Researcher: The target is a type II toxin-antitoxin system PemK/MazF family toxin from Lentilactobacillus.

Target sequence: MSPMDIYIADVFFDDNTGKSKHRPILVVDYNDKYLVTFKITTKFANKSKSIKQYYYRILDLGVAGLHRQSYIDTLQLVNITRDYVLSRRPIGQLSNRDKVNLFKFIKNNKAKQN

Starting minibinder: MSKLEKLLEVASDKESLEKMLEYFRENREEVREIFKEEREKLFSGSGVLRSRELILIVLNIYFFDNYVEKEQ

The two are predicted to dock like this:
């Protein structure tokens, strides 16, 4: 496992159903017990404008192991135990340009909220 | 007030990621100690972090660890 690897995990949801599903997660940091993650989703169109501004559109889907246009939900980080990870190997990793753009995206949105 | 707040203020004022990383390299030992403490707080349990400031701290720690400390 390396930082910015993408795994499949059993996580609760961003779409009002409240149900957990097998979803891609971006692992930003980890230790022996916990992962610090962002949720990844294809569910973008039905979000409010104010929420959409925190959804980072992933540019390089192939290297990320993603098959549909997907977004990183940056409204929150979710710390989960390793038990929630379902895949033994990462499905992919963010490209270098997506790593840099994600940082700029979050930095820019912090300034807007202040 | 805090060393962390001052560090982040300076880092956020850098015009590019590369200039931010250079600031981290120039202050490596102080940055390492500050981020070590913050990283320990992150792993105190499972949960959700909604603070934009804390989320940005997590990304600063990623770039410091992977582009300054690992030098790979």
């Amino acid at each position: 496992m390396s930082p910015m690897d993408i795994y499949i995990a059993d996580v609760f949801f961003d779409d009002n159903t409240g149900k957990s599903k097998h979803r891609p997660i971006l692992v930003v940091d980890y230790n022996d017990k916990y992962l610090v993650t962002f949720k990844i989703t294809t569910k973008f169109a039905n979000k409010s404008k104010s929420i959409k501004q925190y959804y980072y559109r992933i540019l390089d889907l192939g290297v990320a192991g993603l098959h549909r246009q997907s977004y990183i939900d940056t409204l929150q980080l979710v710390n989960i135990t390793r038990d929630y990870v379902l895949s033994r190997r990462p499905i992919g990793q963010l490209s270098n340009r997506d790593k840099v753009n994600l940082f700029k995206f979050i930095k820019n949105n912090k300034a807007k909220q202040n | 007030m805090s060393k962390l707040e001052k560090l982040l203020e300076v880092a956020s004022d850098k015009e590019s990621l590369e200039k931010m990383l250079e600031y981290f390299r120039e202050n490596r030992e102080e940055v390492r100690e500050i981020f070590k403490e913050e990283r320990e707080k992150l792993f105190s349990g499972s949960g959700v972090l909604r603070s934009r400031e804390l989320i940005l701290i997590v990304l600063n720690i990623y770039f410091f660890d992977n582009y300054v400390e690992k030098e790979q």

Modeller: All structures and outcomes here are computed, not measured by experiment.

Researcher: The first step mutates binder Leu59 to His. The leucine rests against target Phe103 and Ile106. Is predicted binding stronger or weaker?

Modeller: Far weaker, and no reliable bound arrangement emerges. Polar histidine probably suits this hydrophobic patch poorly. The starting sequence remains our working design.

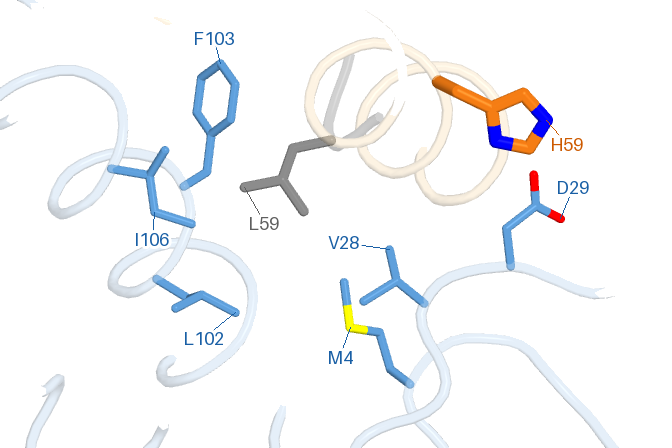
Leu59 to His, overlaid on the earlier pose near target Phe103 and Ile106, with the old side chain gray, the new one orange and target residues blue. Only one of the repeated predictions is pictured each time, with dashes for its possible hydrogen bonds; the description keeps to bonds found in a majority of the models.

Researcher: Binder Leu54 makes no steady target contact. Is Leu54 to Ala predicted to improve on the working design?

Modeller: Yes, and it carries forward. Ala54 makes no steady contact either, but binder Arg52 gains a hydrogen bond to target Thr74. The benefit may be indirect, through how this helix settles.

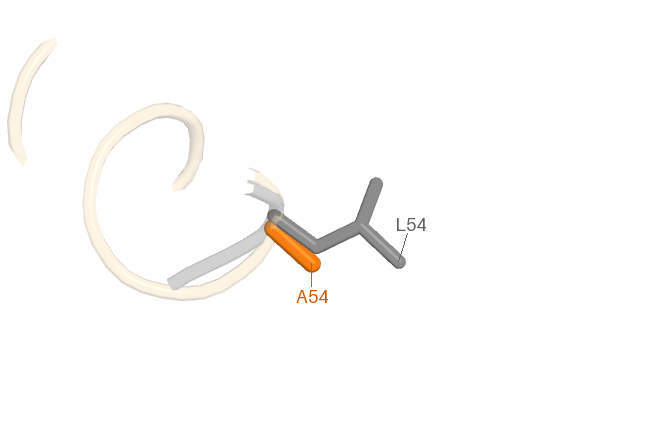
Leu54 to Ala, with no target residue close enough to draw.

Researcher: Next come Met20 to Phe and Arg52 to Pro. Met20 touches target Phe103; Arg52 meets target Tyr54, Lys110 and Gln113 and hydrogen-bonds to Thr74. Which is modelled to bind more tightly, variant or working design?

Modeller: The working design, by far. Phe20 still touches target Phe103, but Pro52 keeps only Gln113. Proline's short reach and inability to donate hydrogen bonds are plausible causes, though neither mutation is isolated.

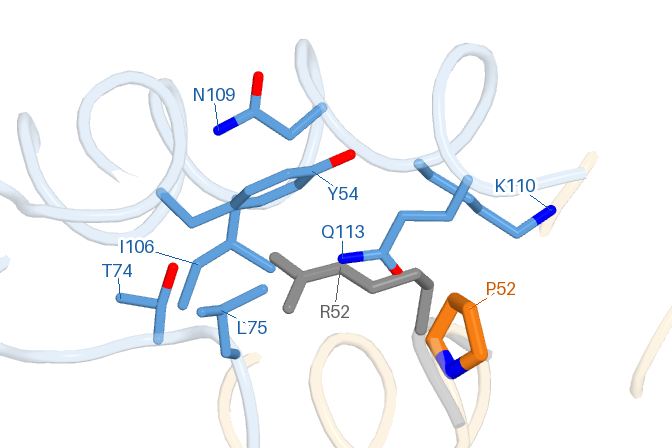
Arg52 to Pro near target Tyr54, Thr74, Lys110 and Gln113.

Researcher: Binder Asn60 leans on target Phe103. Is it correct that Asn60 to Ser outperforms the working design?

Modeller: No, predicted binding is on par, so Asn60 stays. The shorter serine only grazes target Phe103, suggesting that this contact contributes little.

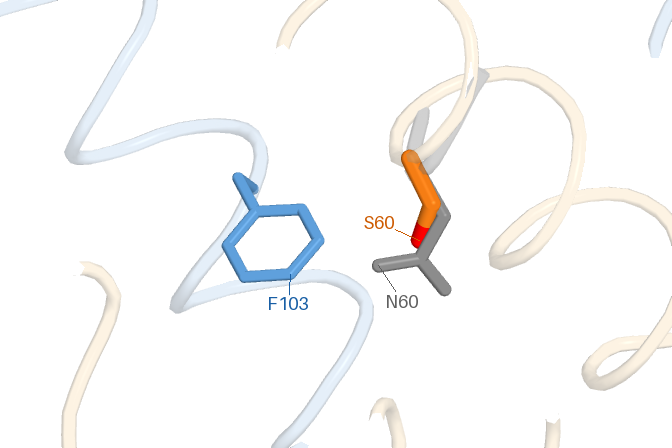
Asn60 to Ser beside target Phe103.

Researcher: Take Val48 to Ile with Leu59 to Ile. Val48 touches target Gln76, and Leu59 now meets target Phe38, Phe103 and Ile106. Would skipping this pair mean missing a better binder?

Modeller: No, it is predicted to bind about the same and is set aside. Ile48 adds target Phe13, while Ile59 loses target Phe38, and binder Arg39 and Arg52 each lose a hydrogen bond. Gains and losses may cancel.

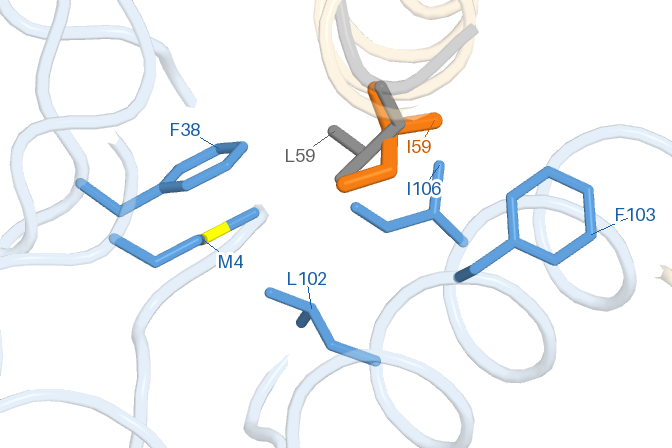
Leu59 to Ile among target Phe38, Phe103 and Ile106.

Researcher: Binder Arg39 forms a salt bridge with target Asp29 and a hydrogen bond to the target's Tyr30 backbone. Does Arg39 to Tyr make predicted binding stronger or weaker?

Modeller: Much weaker. Tyrosine keeps the hydrogen bond but, being neutral, loses the salt bridge, so the charge pairing probably matters.

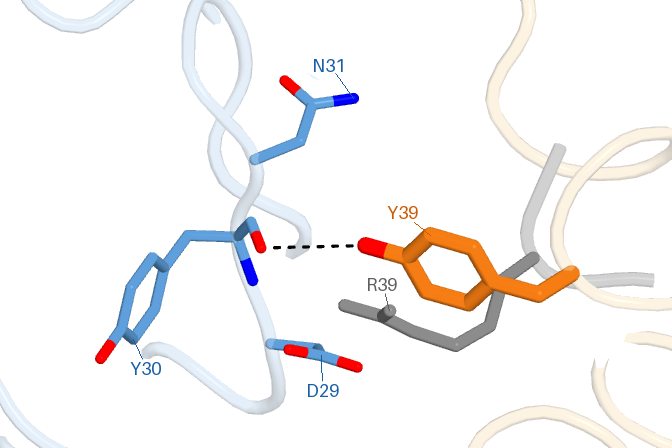
Arg39 to Tyr beside target Asp29, Tyr30 and Asn31.

Researcher: Binder Phe43 lies against target Asp29, Tyr30, Asn31, Tyr34 and Val36. Is Phe43 to Leu expected to be an improvement?

Modeller: Yes, and it joins the working design. Leu43 keeps those neighbours, and its backbone gains a hydrogen bond to target Asn31. A smaller hydrophobic side chain may let the backbone sit more favorably.

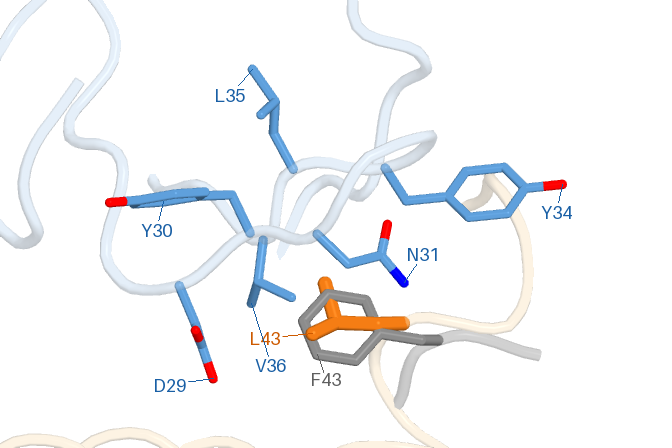
Phe43 to Leu among target Tyr30, Asn31, Tyr34 and Val36.

Researcher: Now Ala11 to Leu with Leu49 to Ile. Ala11 grazes target Lys107; Leu49 nestles against target Leu77, their backbones hydrogen-bonded. Which binds more tightly in the predictions, this variant or the working design?

Modeller: The variant, so both mutations carry forward. Leu11 takes over from binder Ser12 in making a backbone hydrogen bond to target Lys107, and Ile49 keeps the leucine's contacts. Beta-branched isoleucine may suit this binder strand, but neither mutation can be credited alone.

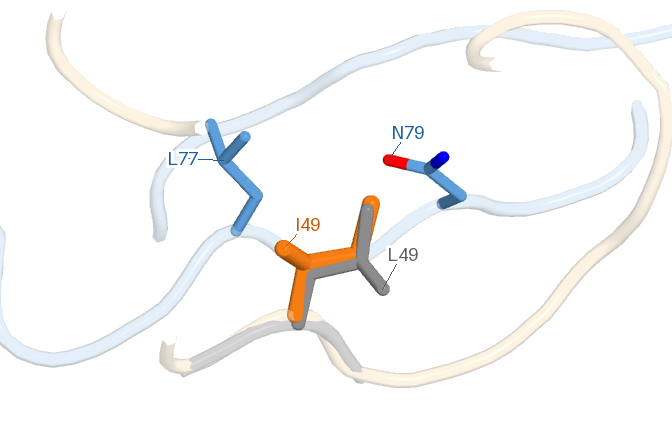
Leu49 to Ile beside target Leu77 and Asn79.

Researcher: Binder Val58 sits against target Val28, Val36 and Leu77. Is it fair to say Val58 to Ala outperforms the working design?

Modeller: No, it is predicted to underperform. Alanine scarcely reaches target Val28 and Leu77, probably leaving this hydrophobic spot underfilled.

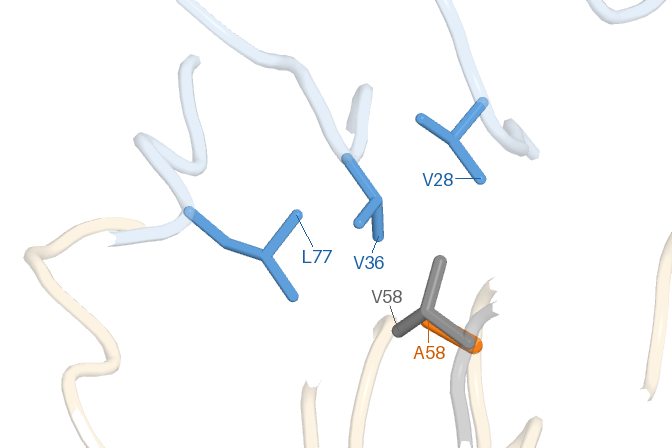
Val58 to Ala near target Val28, Val36 and Leu77.

Researcher: Binder Arg52 now touches target Tyr54 and Gln113 and hydrogen-bonds to the Thr74 backbone. Would dropping Arg52 to Gln cost us a better binder?

Modeller: No, computed binding is about the same, and Arg52 stays. Glutamine preserves those contacts, suggesting that reach and hydrogen bonding matter more here than charge.

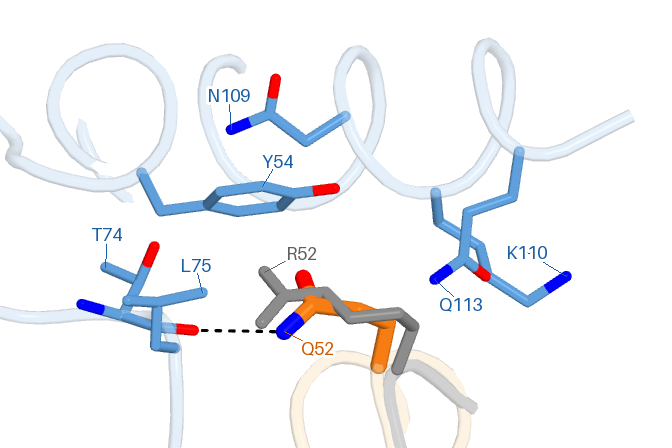
Arg52 to Gln near target Tyr54, Thr74 and Gln113.

Researcher: The next step combines Arg52 to Gln with Lys14 to Pro. The lysine's backbone hydrogen-bonds to target Lys107. Stronger or weaker?

Modeller: Far weaker, by prediction. Pro14 loses that bond, as does binder Leu11, although binder Asp13 gains one. Gln52 bonds to the backbones of target Thr74 and Leu75 but leaves Tyr54. Since glutamine alone is tolerated, suspicion falls on the proline, which may reshape its loop, or on the combination.

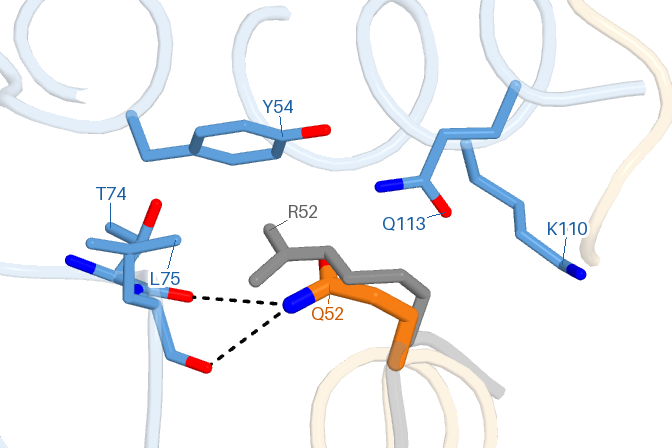
Arg52 to Gln near target Tyr54, Thr74, Leu75 and Gln113.

Researcher: Suppose Lys14 to Pro comes with Glu53 to Asp instead. The glutamate rests against target Lys110. Is that a predicted improvement?

Modeller: No, a step backward. Asp53 gains a salt bridge to target Lys110, but Pro14 again only skims target Lys107, and binder Leu56 and Leu59 lose contact with target Phe103. Proline is the common suspect, though it never appears alone.

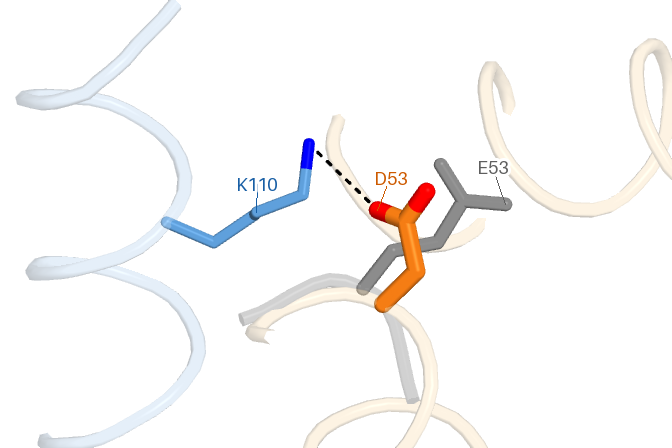
Glu53 to Asp beside target Lys110.

Researcher: Consider Leu42 to Thr with Leu43 to Arg. Leu42's backbone hydrogen-bonds to target Asn79, and Leu43 covers the patch around target Tyr34 and Val36. Which is expected to bind more tightly, variant or working design?

Modeller: The working design, by a wide margin. Thr42 has no steady contact, Arg43 merely brushes target Tyr30, and binder Arg39 loses its salt bridge and hydrogen bond. A charge on this partly hydrophobic patch may be responsible, but threonine could contribute.

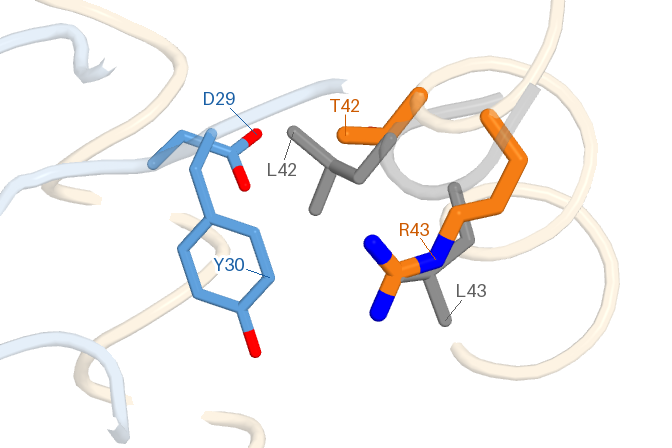
Leu43 to Arg and Leu42 to Thr near target Asp29 and Tyr30, with the old binder overlaid on the new pose.

Researcher: Binder Leu17 contacts target Val100 and Phe103. Does Leu17 to Trp outperform the working design?

Modeller: No, its modelled binding is weaker. Tryptophan touches the same residues, so the contacts don't explain the decline; its bulk may fit awkwardly.

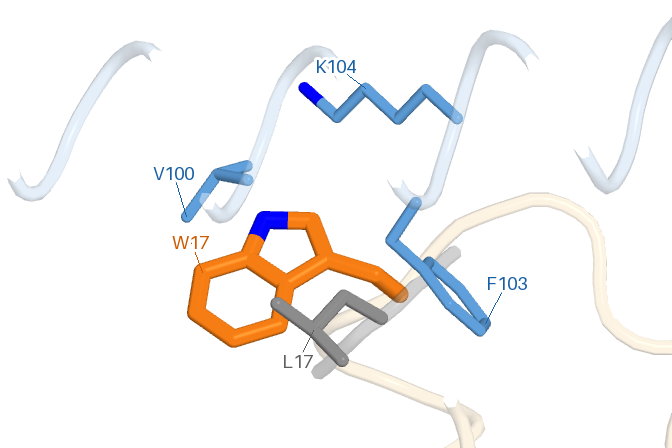
Leu17 to Trp near target Val100, Phe103 and Lys104.

Researcher: Binder Glu15 has no steady target contact. If I pass over Glu15 to Gly, do I miss a better binder?

Modeller: No, predicted binding is about the same, so Glu15 stays. Glycine makes no steady contact either, and this loop side chain seems dispensable for binding.

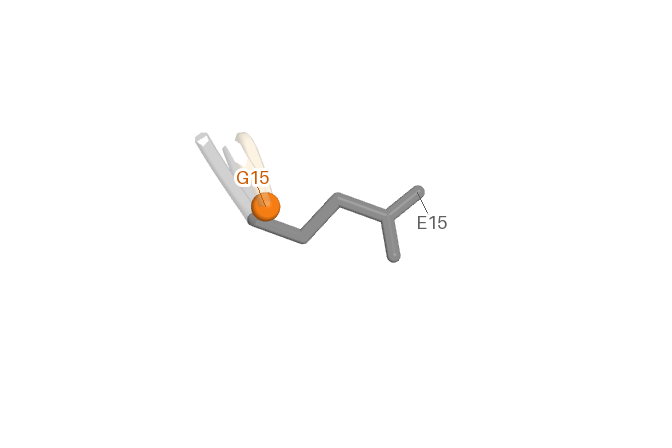
Glu15 to Gly, with no target residue within drawing range.

Researcher: Binder Asp13, in the first helix, also lacks a steady target partner. Is binding with Asp13 to Ser stronger or weaker?

Modeller: Neither; the predictions are about equal, and Asp13 remains. Serine finds no partner either, which may be why removing the charge matters little.

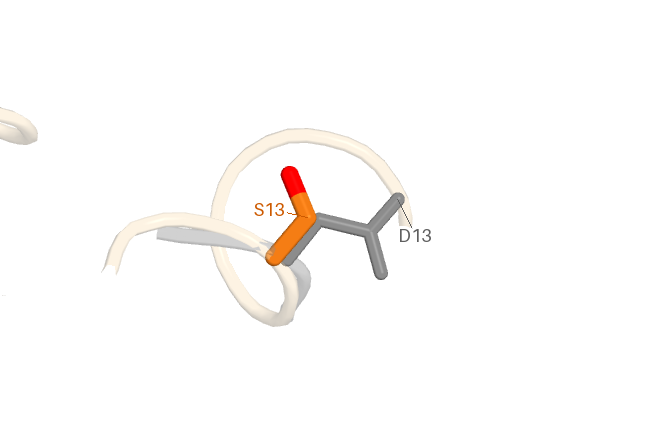
Asp13 to Ser, with no target residue near enough to show.

Researcher: Binder Asn60 now only grazes target Phe103. Is Asn60 to Asp predicted to improve matters?

Modeller: No, it is roughly equal and is not adopted. Aspartate makes the same glancing contact. As with serine, the position looks tolerant of small polar residues.

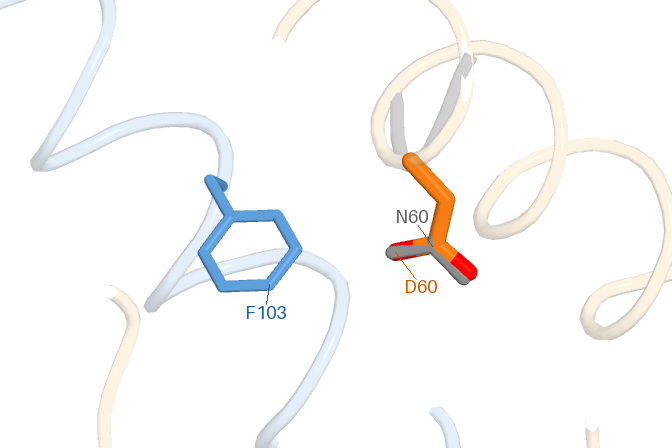
Asn60 to Asp beside target Phe103.

Researcher: What about Leu42 to Val, where the backbone hydrogen-bonds to target Asn79? Which binds more tightly, variant or working design?

Modeller: Neither; their predicted binding looks equivalent, so Leu42 stays. Valine keeps the bond and gains contact with target Val36 as binder Val58 loses it, possibly an even trade.

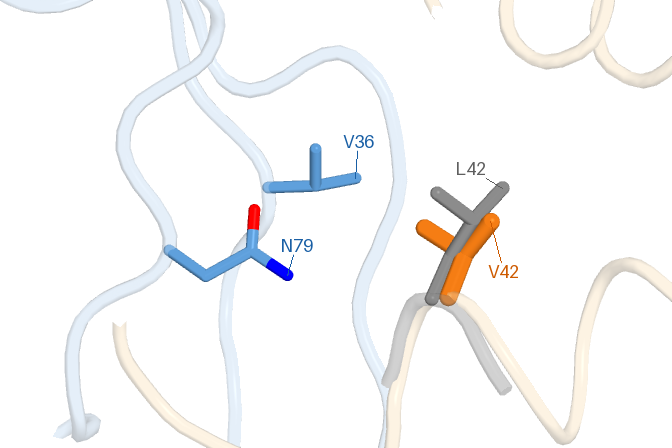
Leu42 to Val near target Val36 and Asn79.

Researcher: Which design is best overall?

Modeller: The one carrying Ala11 to Leu, Phe43 to Leu, Leu49 to Ile and Leu54 to Ala. It is predicted to bind far better than the start, with a confidently modelled interface.

Final sequence: MSKLEKLLEVLSDKESLEKMLEYFRENREEVREIFKEEREKLLSGSGVIRSREAILIVLNIYFFDNYVEKEQ

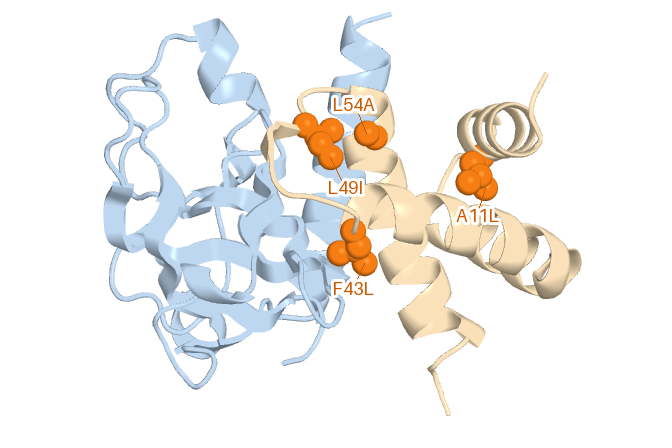
The whole final complex, with the target pale blue, the binder pale orange and side chains that differ from the start as orange spheres.

Researcher: What does this target want from a binder?

Modeller: The predictions favor well-fitted hydrophobic side chains. Binder Ile55, Leu56, Val58 and Leu59 cover a surface including target Val28, Phe38, Leu77, Phe103 and Ile106. Binder Leu17, Met20 and Phe63 also gather around target Phe103, while binder Tyr62 reaches target Pro3, Met4 and Lys99. Several of these are never mutated, so their importance is inferred from contacts alone. At binder position 43, leucine is favored over phenylalanine.

Polar contacts complete the interface. Binder position 39 appears to want a positive charge facing target Asp29, while position 52 accepts a long hydrogen-bond donor, arginine or glutamine. Binder Gly47 and Ile49 pair backbones with target Asn79 and Leu77, and the backbones of binder Leu11 and Lys14 hold target Lys107. Away from direct contact, binder position 54 does better with alanine than leucine, while the mutations at 13, 15 and the peripheral 60 change little.

In the binder, the predictions argue against histidine at 59, tyrosine at 39, alanine at 58 and tryptophan at 17. On evidence from paired mutations only, they also disfavor proline at 14 or 52, and threonine at 42 with arginine at 43.